# Mutations in an antibody Fv modelled against an archaeal phage tail assembly protein

The starting design is an antibody Fv that sits across the helices and C-terminal loop of its target, a phage tail assembly protein from Archaea. All structures and binding effects described here come from computation, not measurement.

Target: MPLKLQGVLSDKITINDYTFEVKGLSRLKAYEYLKKVQEMKLQSEDKVNVDTVCELENWLVDQAISDEKGRQLVKDLPRNEFDQVINLIFKLSGLELTPESKNS

Starting design: VH: EVQLVQSGPEVKKPGASIKVSCRASGYTFTSYGITWVRQAPGQGLEWMGWILIYFDFTNSAQKFQGRVTMTTDTSTSTAYMEVRSLRSDDTAVYYCARSTSSRGLLFSFDYWGQGTLVTVSS VL: DIVMTQSPLSLPVTLGQPASISCRSSRGSTYSWLDSNLNWFQQRPGQSPRRLIHNTSNRDSGVPDRFSGSGSRTDFTLKISRVEAEDVGVYYCMQSLLLPATFGQGTKVEIK

Structure prediction before any mutation:
Amino acid sequence: MPLKLQGVLSDKITINDYTFEVKGLSRLKAYEYLKKVQEMKLQSEDKVNVDTVCELENWLVDQAISDEKGRQLVKDLPRNEFDQVINLIFKLSGLELTPESKNS
Amino acid sequence: EVQLVQSGPEVKKPGASIKVSCRASGYTFTSYGITWVRQAPGQGLEWMGWILIYFDFTNSAQKFQGRVTMTTDTSTSTAYMEVRSLRSDDTAVYYCARSTSSRGLLFSFDYWGQGTLVTVSS
Amino acid sequence: DIVMTQSPLSLPVTLGQPASISCRSSRGSTYSWLDSNLNWFQQRPGQSPRRLIHNTSNRDSGVPDRFSGSGSRTDFTLKISRVEAEDVGVYYCMQSLLLPATFGQGTKVEIK
């Protein structure tokens, strides 16, 4: 029996009655993400700004969402809802928080 | 139980190097990071850097860049920090701590090693 | 670097009385998915630091419920509702929103 693999994790989200798929990053894309964080020094005070954050966010959406209309709908979301989609991408990619960070 | 056991105290002369080890047990080593923090005698805590082990991705404080190297040996669940070109103001207790992370970013440090006293004196 | 400013730096307290430690950061973030949390550590005399609170208000397992954390963005507080003898030590707040991670100066809690 051949090995059956599912690939990356995925989930569906709905915006204004339009439903589409959001996928986690592949192994290679997860490494590309980490390189971008390092190059942008995303957690560095001198590099955290609107342009670098926006660029990374758009890249994440472009990798995680193949549906063109879905990508545009996500990019047009208000801040708090957009952040929920970004958090979902990280969860599906295995880049999410440690167990204790989810509790409050 | 989570444990981080560090190498013993050392005395060094200025200009020398030190490599402090931090052996982890009781958890999946590669699922977390390791942070290095130091504390000069009678002083507060100073973050030196961290490594996200799964991705072999490191960041260090700018003041230490160029003379600090952080590495791991996943086969022994051990993290290492090397400080080169030691100066007398590098005298401190050096701690490793298990780092929790989110999205490849440092989040916190929950379990700490016992500390390694490094004394730099001529 | 983000500067974390603690107040007071020395806190003599009477056993059984409340204690409160303030921590203020020089910067907060508007990007919630980038947010790291505000942490509180306790260092008893002669010991390694121990995390008490993470993510501003989440008490670590095994930490007594007399410890509580609160705050938002740049202003944070650690409270001890009734100080016990074992609470003697230095308390540090720490941010990891931006690297380098930075600690407050420490608040030395002692029994008067």

Numbering is sequential along each chain. In CDR-H3, heavy Arg103 packs against target Phe90 and hydrogen-bonds to Asn87, while its backbone bonds to target Tyr33 and Leu95. Heavy Tyr32, Thr100 and Ser101 meet target Thr98, and light Trp33 lies against target Glu57, Ile86 and Phe90. Each design is built from and compared with the reference, the best design so far.

## 1. Heavy 107

This design has tyrosine in place of heavy Phe107, a CDR-H3 residue without steady target contact. It scores level with the reference, which stays. The tyrosine also finds no lasting partner, so its hydroxyl appears to add little.

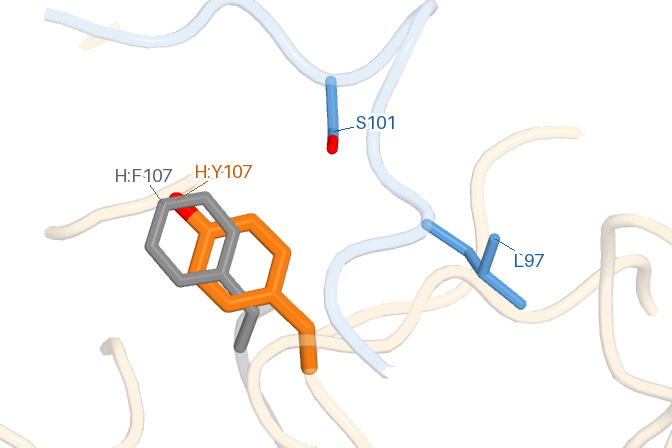
Tyrosine (orange) in place of heavy Phe107 (gray), with target Leu97 and Ser101 (blue). Throughout, dashed lines are the polar contacts of just the one model drawn; the text counts only contacts that most of the models share.

## 2. Heavy 57 and 100, light 98

The mutations are tyrosine in place of heavy Phe57, valine in place of heavy Thr100 and glutamate in place of light Leu98. The originals contact target Gln38, Thr98 and the Glu45/Val48 pair, respectively. The design underperforms in silico and is dropped. No reliable pose emerges to suggest a cause.

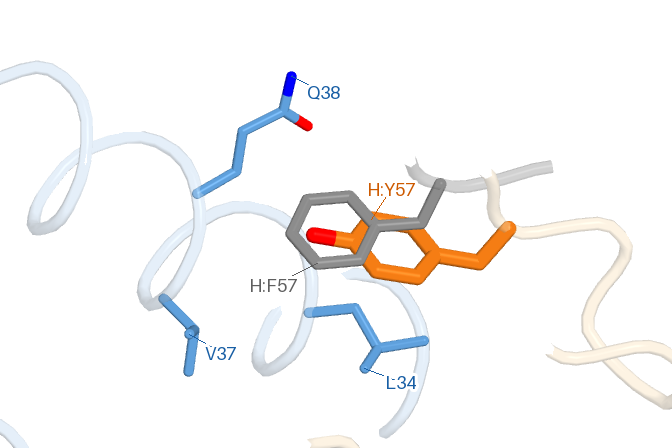
Tyrosine in place of heavy Phe57, with target Leu34, Val37 and Gln38.

## 3. Heavy 107

Lysine goes in place of heavy Phe107, which lacks a steady target partner. The design is predicted to bind better and becomes the reference. The lysine only grazes target Leu97 and Glu100, but the pose shifts: heavy Arg98 and Asp110 hydrogen-bond to target Ser101, and heavy Tyr111 to the backbone of target Lys102. A positive charge may suit the acidic neighbourhood.

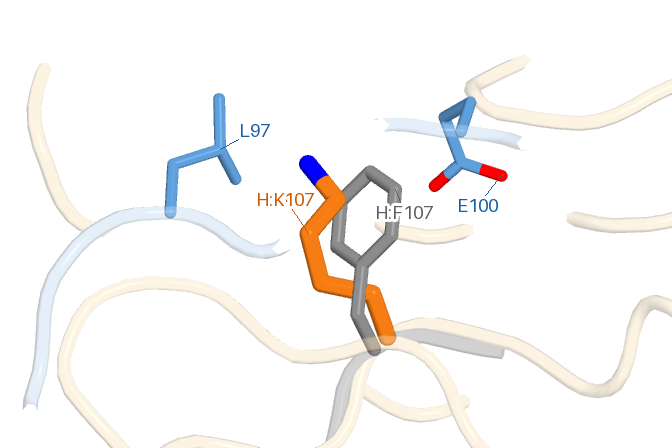
Lysine in place of heavy Phe107, the old binder overlaid on the new pose, with target Leu97 and Glu100.

## 4. Heavy 57, 98 and 111

The heavy chain takes leucine in place of Phe57, asparagine in place of Arg98 and valine in place of Tyr111. The phenylalanine touches target Tyr31 and Leu34, and the other two bond to target Ser101 and Lys102. This design scores below the reference. Leucine retains only target Tyr31, and the other positions disengage, plausibly because shorter side chains cannot reach.

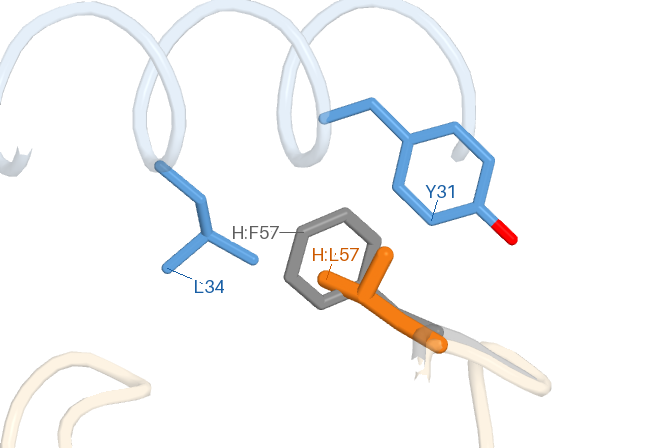
Leucine in place of heavy Phe57, with target Tyr31 and Leu34.

## 5. Heavy 54, light 33 and 98

Here phenylalanine stands in place of heavy Tyr54, serine in place of light Trp33 and arginine in place of light Leu98. On the target, the tyrosine skims Ser93 and Gly94, the tryptophan covers Met40, Val53 and Leu56, and the leucine meets Lys41. Predicted binding is about unchanged, and the reference stays. In a shifted pose, only the arginine engages, bonding to the backbone of target Glu45. New CDR-H2 contacts with target Leu34 and Gln38 may offset the lost packing.

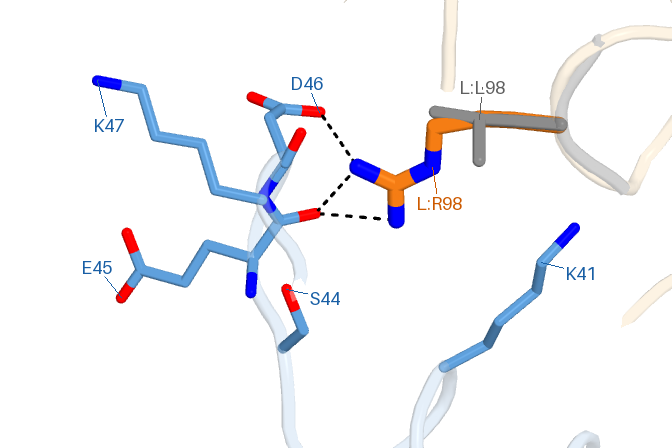
Arginine in place of light Leu98, the old binder overlaid on the new pose, with target Lys41 and Ser44 through Lys47.

## 6. Heavy 105

Methionine goes in place of heavy Leu105, which rests on target Val37. The score barely moves, and leucine is retained. Methionine makes the same contact, suggesting that either hydrophobic side chain serves.

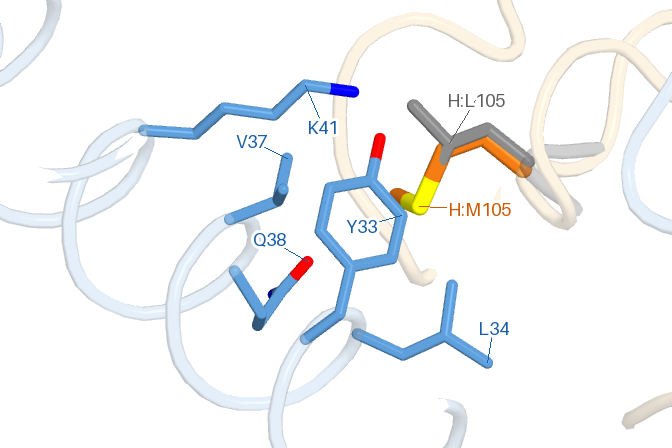
Methionine in place of heavy Leu105, with target Leu34, Val37 and Gln38.

## 7. Heavy 31, light 28 and 60

The design carries tyrosine in place of heavy Ser31, leucine in place of light Gly28 and methionine in place of light Asp60. The originals hydrogen-bond to target Thr98, Asp46 and Asn103, respectively, the first two through their backbones. It is inferior by the score. The pose shifts and all three bonds disappear, perhaps because the bulkier residues fit these polar loops poorly.

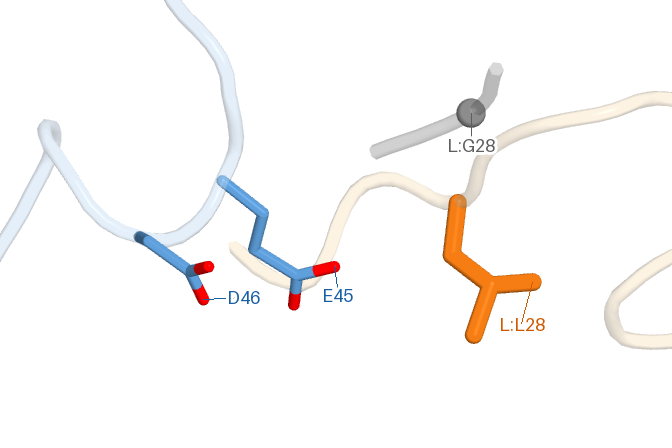
Leucine in place of light Gly28, with target Glu45 and Asp46.

## 8. Heavy 103

Serine goes in place of heavy Arg103, which engages target Tyr33, Asn87, Phe90 and Leu95. By the model, this design is less likely to bind. The backbone bonds and contact with target Phe90 survive, but the bond to Asn87 does not, so arginine's long polar reach probably matters.

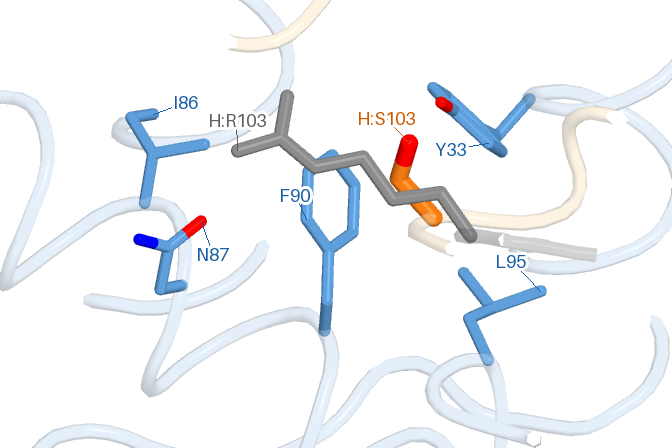
Serine in place of heavy Arg103, with target Tyr33, Asn87, Phe90 and Leu95.

## 9. Light 34

The mutation is tryptophan in place of light Leu34, a CDR-L1 residue lying against target Met40 and Lys41. It outperforms the reference in silico and is carried forward. The larger ring keeps both contacts and adds target Val37. This broader hydrophobic cover seems to outweigh the loss of the hydrogen bonds gained in design 3.

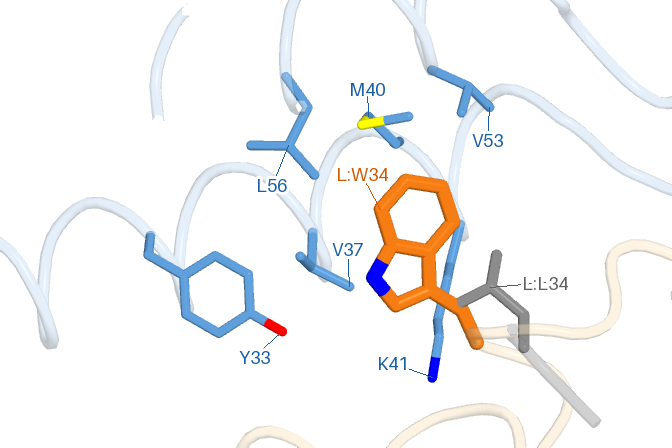
Tryptophan in place of light Leu34, with target Val37, Met40 and Lys41.

## 10. Heavy 31

Phenylalanine goes in place of heavy Ser31, a CDR-H1 residue that now brushes target Leu97 and Thr98. The design is predicted to bind worse. The ring only skims target Thr98, and the shifted pose loses the backbone bond between heavy Gly104 and target Leu95, apparently without enough compensation.

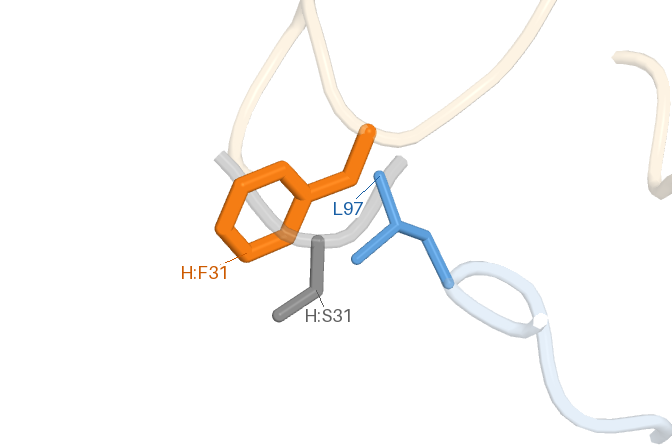
Phenylalanine in place of heavy Ser31, with target Leu97.

## 11. Heavy 103, light 31 and 60

This design has threonine in place of heavy Arg103, arginine in place of light Tyr31 and glutamate in place of light Asp60. In the reference, heavy Arg103 holds its original contacts, light Tyr31 covers target Val48 and Val53, and light Asp60 is unengaged. The design scores far below the reference and yields no dependable pose. Losing the bond to target Asn87 and putting a charge beside valines are both possible causes.

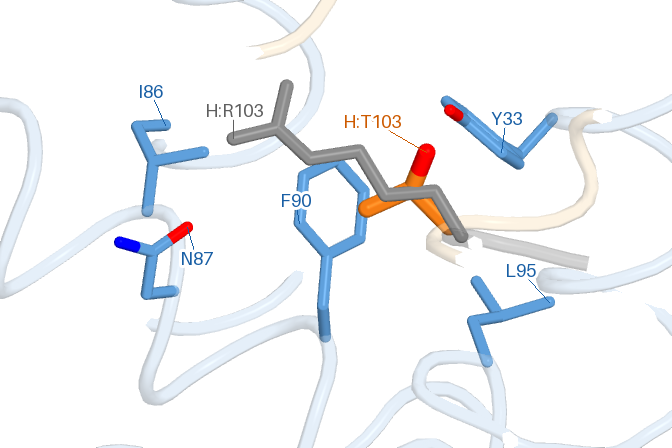
Threonine in place of heavy Arg103, with target Tyr33, Asn87, Phe90 and Leu95.

## 12. Heavy 100

Serine goes in place of heavy Thr100, which packs against target Thr98. Predicted binding is far worse. Serine touches target Pro99 instead, and the backbone bond of heavy Ser101 moves from target Thr98 to Leu97. Threonine's methyl group may help keep the two loops in register.

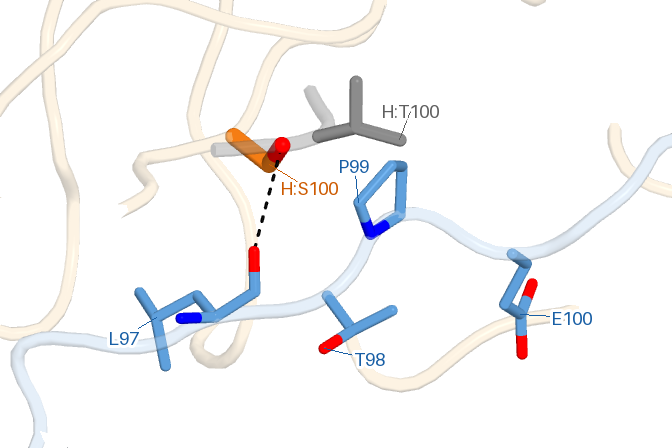
Serine in place of heavy Thr100, with target Leu97 through Glu100.

## 13. Heavy 31, light 31 and 98

The mutations are leucine in place of heavy Ser31, phenylalanine in place of light Tyr31 and tyrosine in place of light Leu98. On the target, the originals respectively graze Leu97 and Thr98, cover Val48 and Val53, and meet Lys41 and Leu42. The design underperforms in silico. The pose shifts, phenylalanine moves to target Val50, and the other two make only glancing contact. Looser light-chain packing may be responsible.

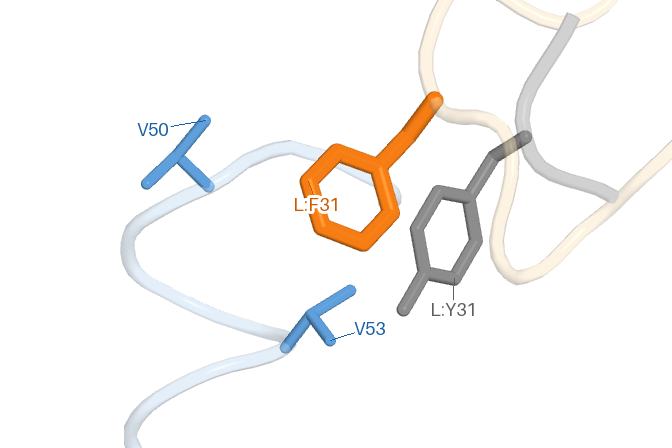
Phenylalanine in place of light Tyr31, the old binder overlaid on the new pose, with target Val50 and Val53.

## 14. Heavy 32

Valine goes in place of heavy Tyr32, whose ring rests on target Thr98. By the score, the result is inferior. Valine meets target Pro99 in a shifted pose, and heavy Ser101 loses its bond to target Thr98, suggesting that the ring helps position this loop.

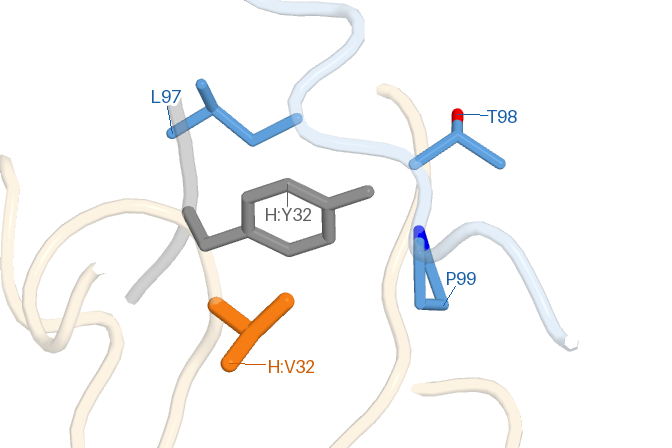
Valine in place of heavy Tyr32, with target Leu97, Thr98 and Pro99.

## 15. Heavy 105

This design has serine in place of heavy Leu105, a partner of target Val37. The model rates it less likely to bind. Serine scarcely reaches target Val37 and Lys41. Since methionine is tolerated, the site appears to need a sizeable hydrophobic group.

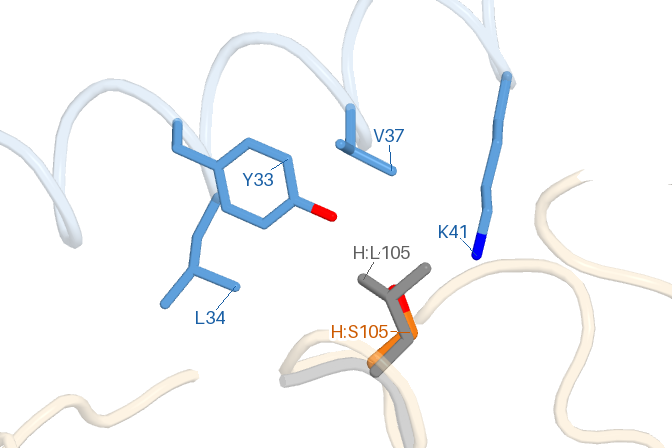
Serine in place of heavy Leu105, with target Tyr33, Leu34, Val37 and Lys41.

## 16. Heavy 52 and 104, light 57

Isoleucine goes in place of heavy Leu52, aspartate in place of heavy Gly104 and glycine in place of light Ser57. The originals respectively contact target Leu97, pair backbones with target Leu95 and brush target Asn103. The design is predicted to bind far worse, and its pose is uncertain. Aspartate might crowd the close backbone approach that glycine permits, but its effect is not isolated.

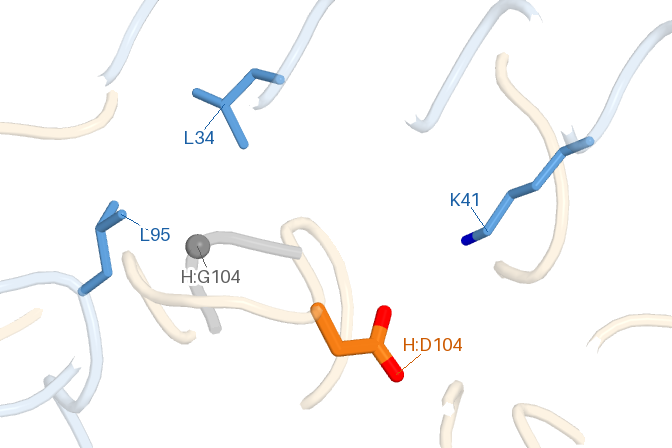
Aspartate in place of heavy Gly104, overlaid on the earlier pose, with target Leu34, Lys41 and Leu95.

## 17. Heavy 31 and 57, light 98

The design combines phenylalanine in place of heavy Ser31, tyrosine in place of heavy Phe57 and glutamate in place of light Leu98. On the target, the first original grazes Leu97 and Thr98, the second covers Ala30, Tyr31 and Leu34, and the third meets Lys41 and Leu42. It scores above the reference and replaces it.

In a shifted pose, heavy Phe31 packs against target Leu97. Heavy Tyr57 lies along target Leu34, Lys35 and Gln38, bonding to the Lys35 backbone, while heavy Trp50 also engages target Gln38. Light Glu98 keeps target Lys41 and bonds to the backbone of target Leu42. All three mutations appear in lower-scoring designs (2 and 10), so the benefit probably depends on their combination and background.

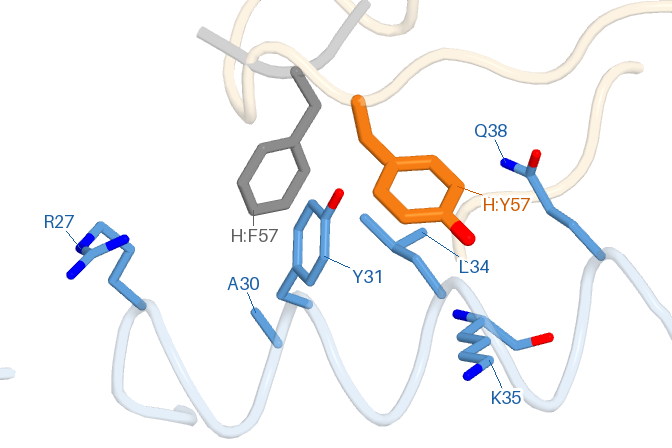
Tyrosine in place of heavy Phe57, with target Ala30, Tyr31, Leu34, Lys35 and Gln38.

## 18. Light 56

Isoleucine goes in place of light Thr56, a CDR-L2 residue with no lasting target contact. The design scores below the reference. Isoleucine is equally unengaged. Heavy-chain contacts with target Gly94 and Glu96 lapse, but nothing at the mutated site explains the result.

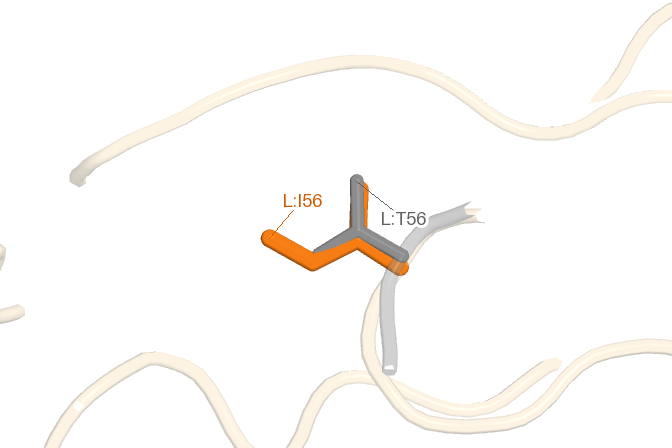
Isoleucine in place of light Thr56, with no target residue close enough to draw.

## The final design and what the target wants

Design 17 is the best overall, scoring far above the start with a confidently predicted interface. It carries heavy Phe31, Tyr57 and Lys107 with light Trp34 and Glu98.

Final design: VH: EVQLVQSGPEVKKPGASIKVSCRASGYTFTFYGITWVRQAPGQGLEWMGWILIYFDYTNSAQKFQGRVTMTTDTSTSTAYMEVRSLRSDDTAVYYCARSTSSRGLLKSFDYWGQGTLVTVSS VL: DIVMTQSPLSLPVTLGQPASISCRSSRGSTYSWWDSNLNWFQQRPGQSPRRLIHNTSNRDSGVPDRFSGSGSRTDFTLKISRVEAEDVGVYYCMQSLELPATFGQGTKVEIK

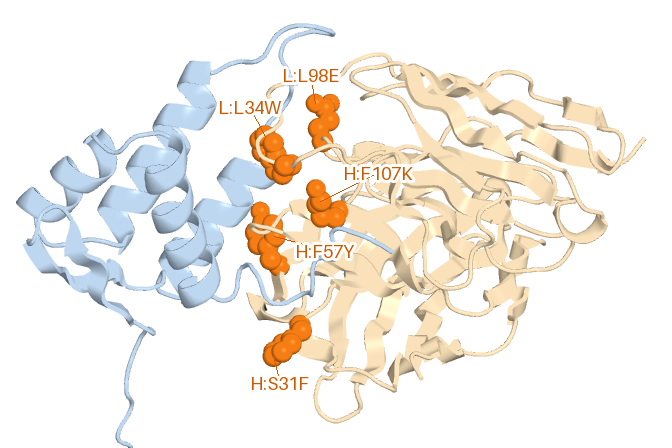
The final complex, with the target pale blue, the binder pale orange and side chains that differ from the start as orange spheres.

The predictions favor a CDR-H3 that follows the target's loop from Leu95 to Thr98. On the heavy chain, this means threonine at 100 and a ring at 32 beside the loop, arginine at 103 reaching target Asn87, leucine or methionine at 105, lysine at 107 and probably glycine at 104.

Against the helices, they favor broad aromatic cover: light Trp34 on target Met40, light Tyr31 among the target's valines, and CDR-H2 rings around target Leu34 and Gln38. Light Trp33 packs extensively, although one combination tolerates its loss. Heavy Phe31, heavy Tyr57 and light Glu98 are supported only as a set. The predictions disfavor serine at heavy 100, 103 or 105, valine at heavy 32, and added bulk at heavy 31 on its own.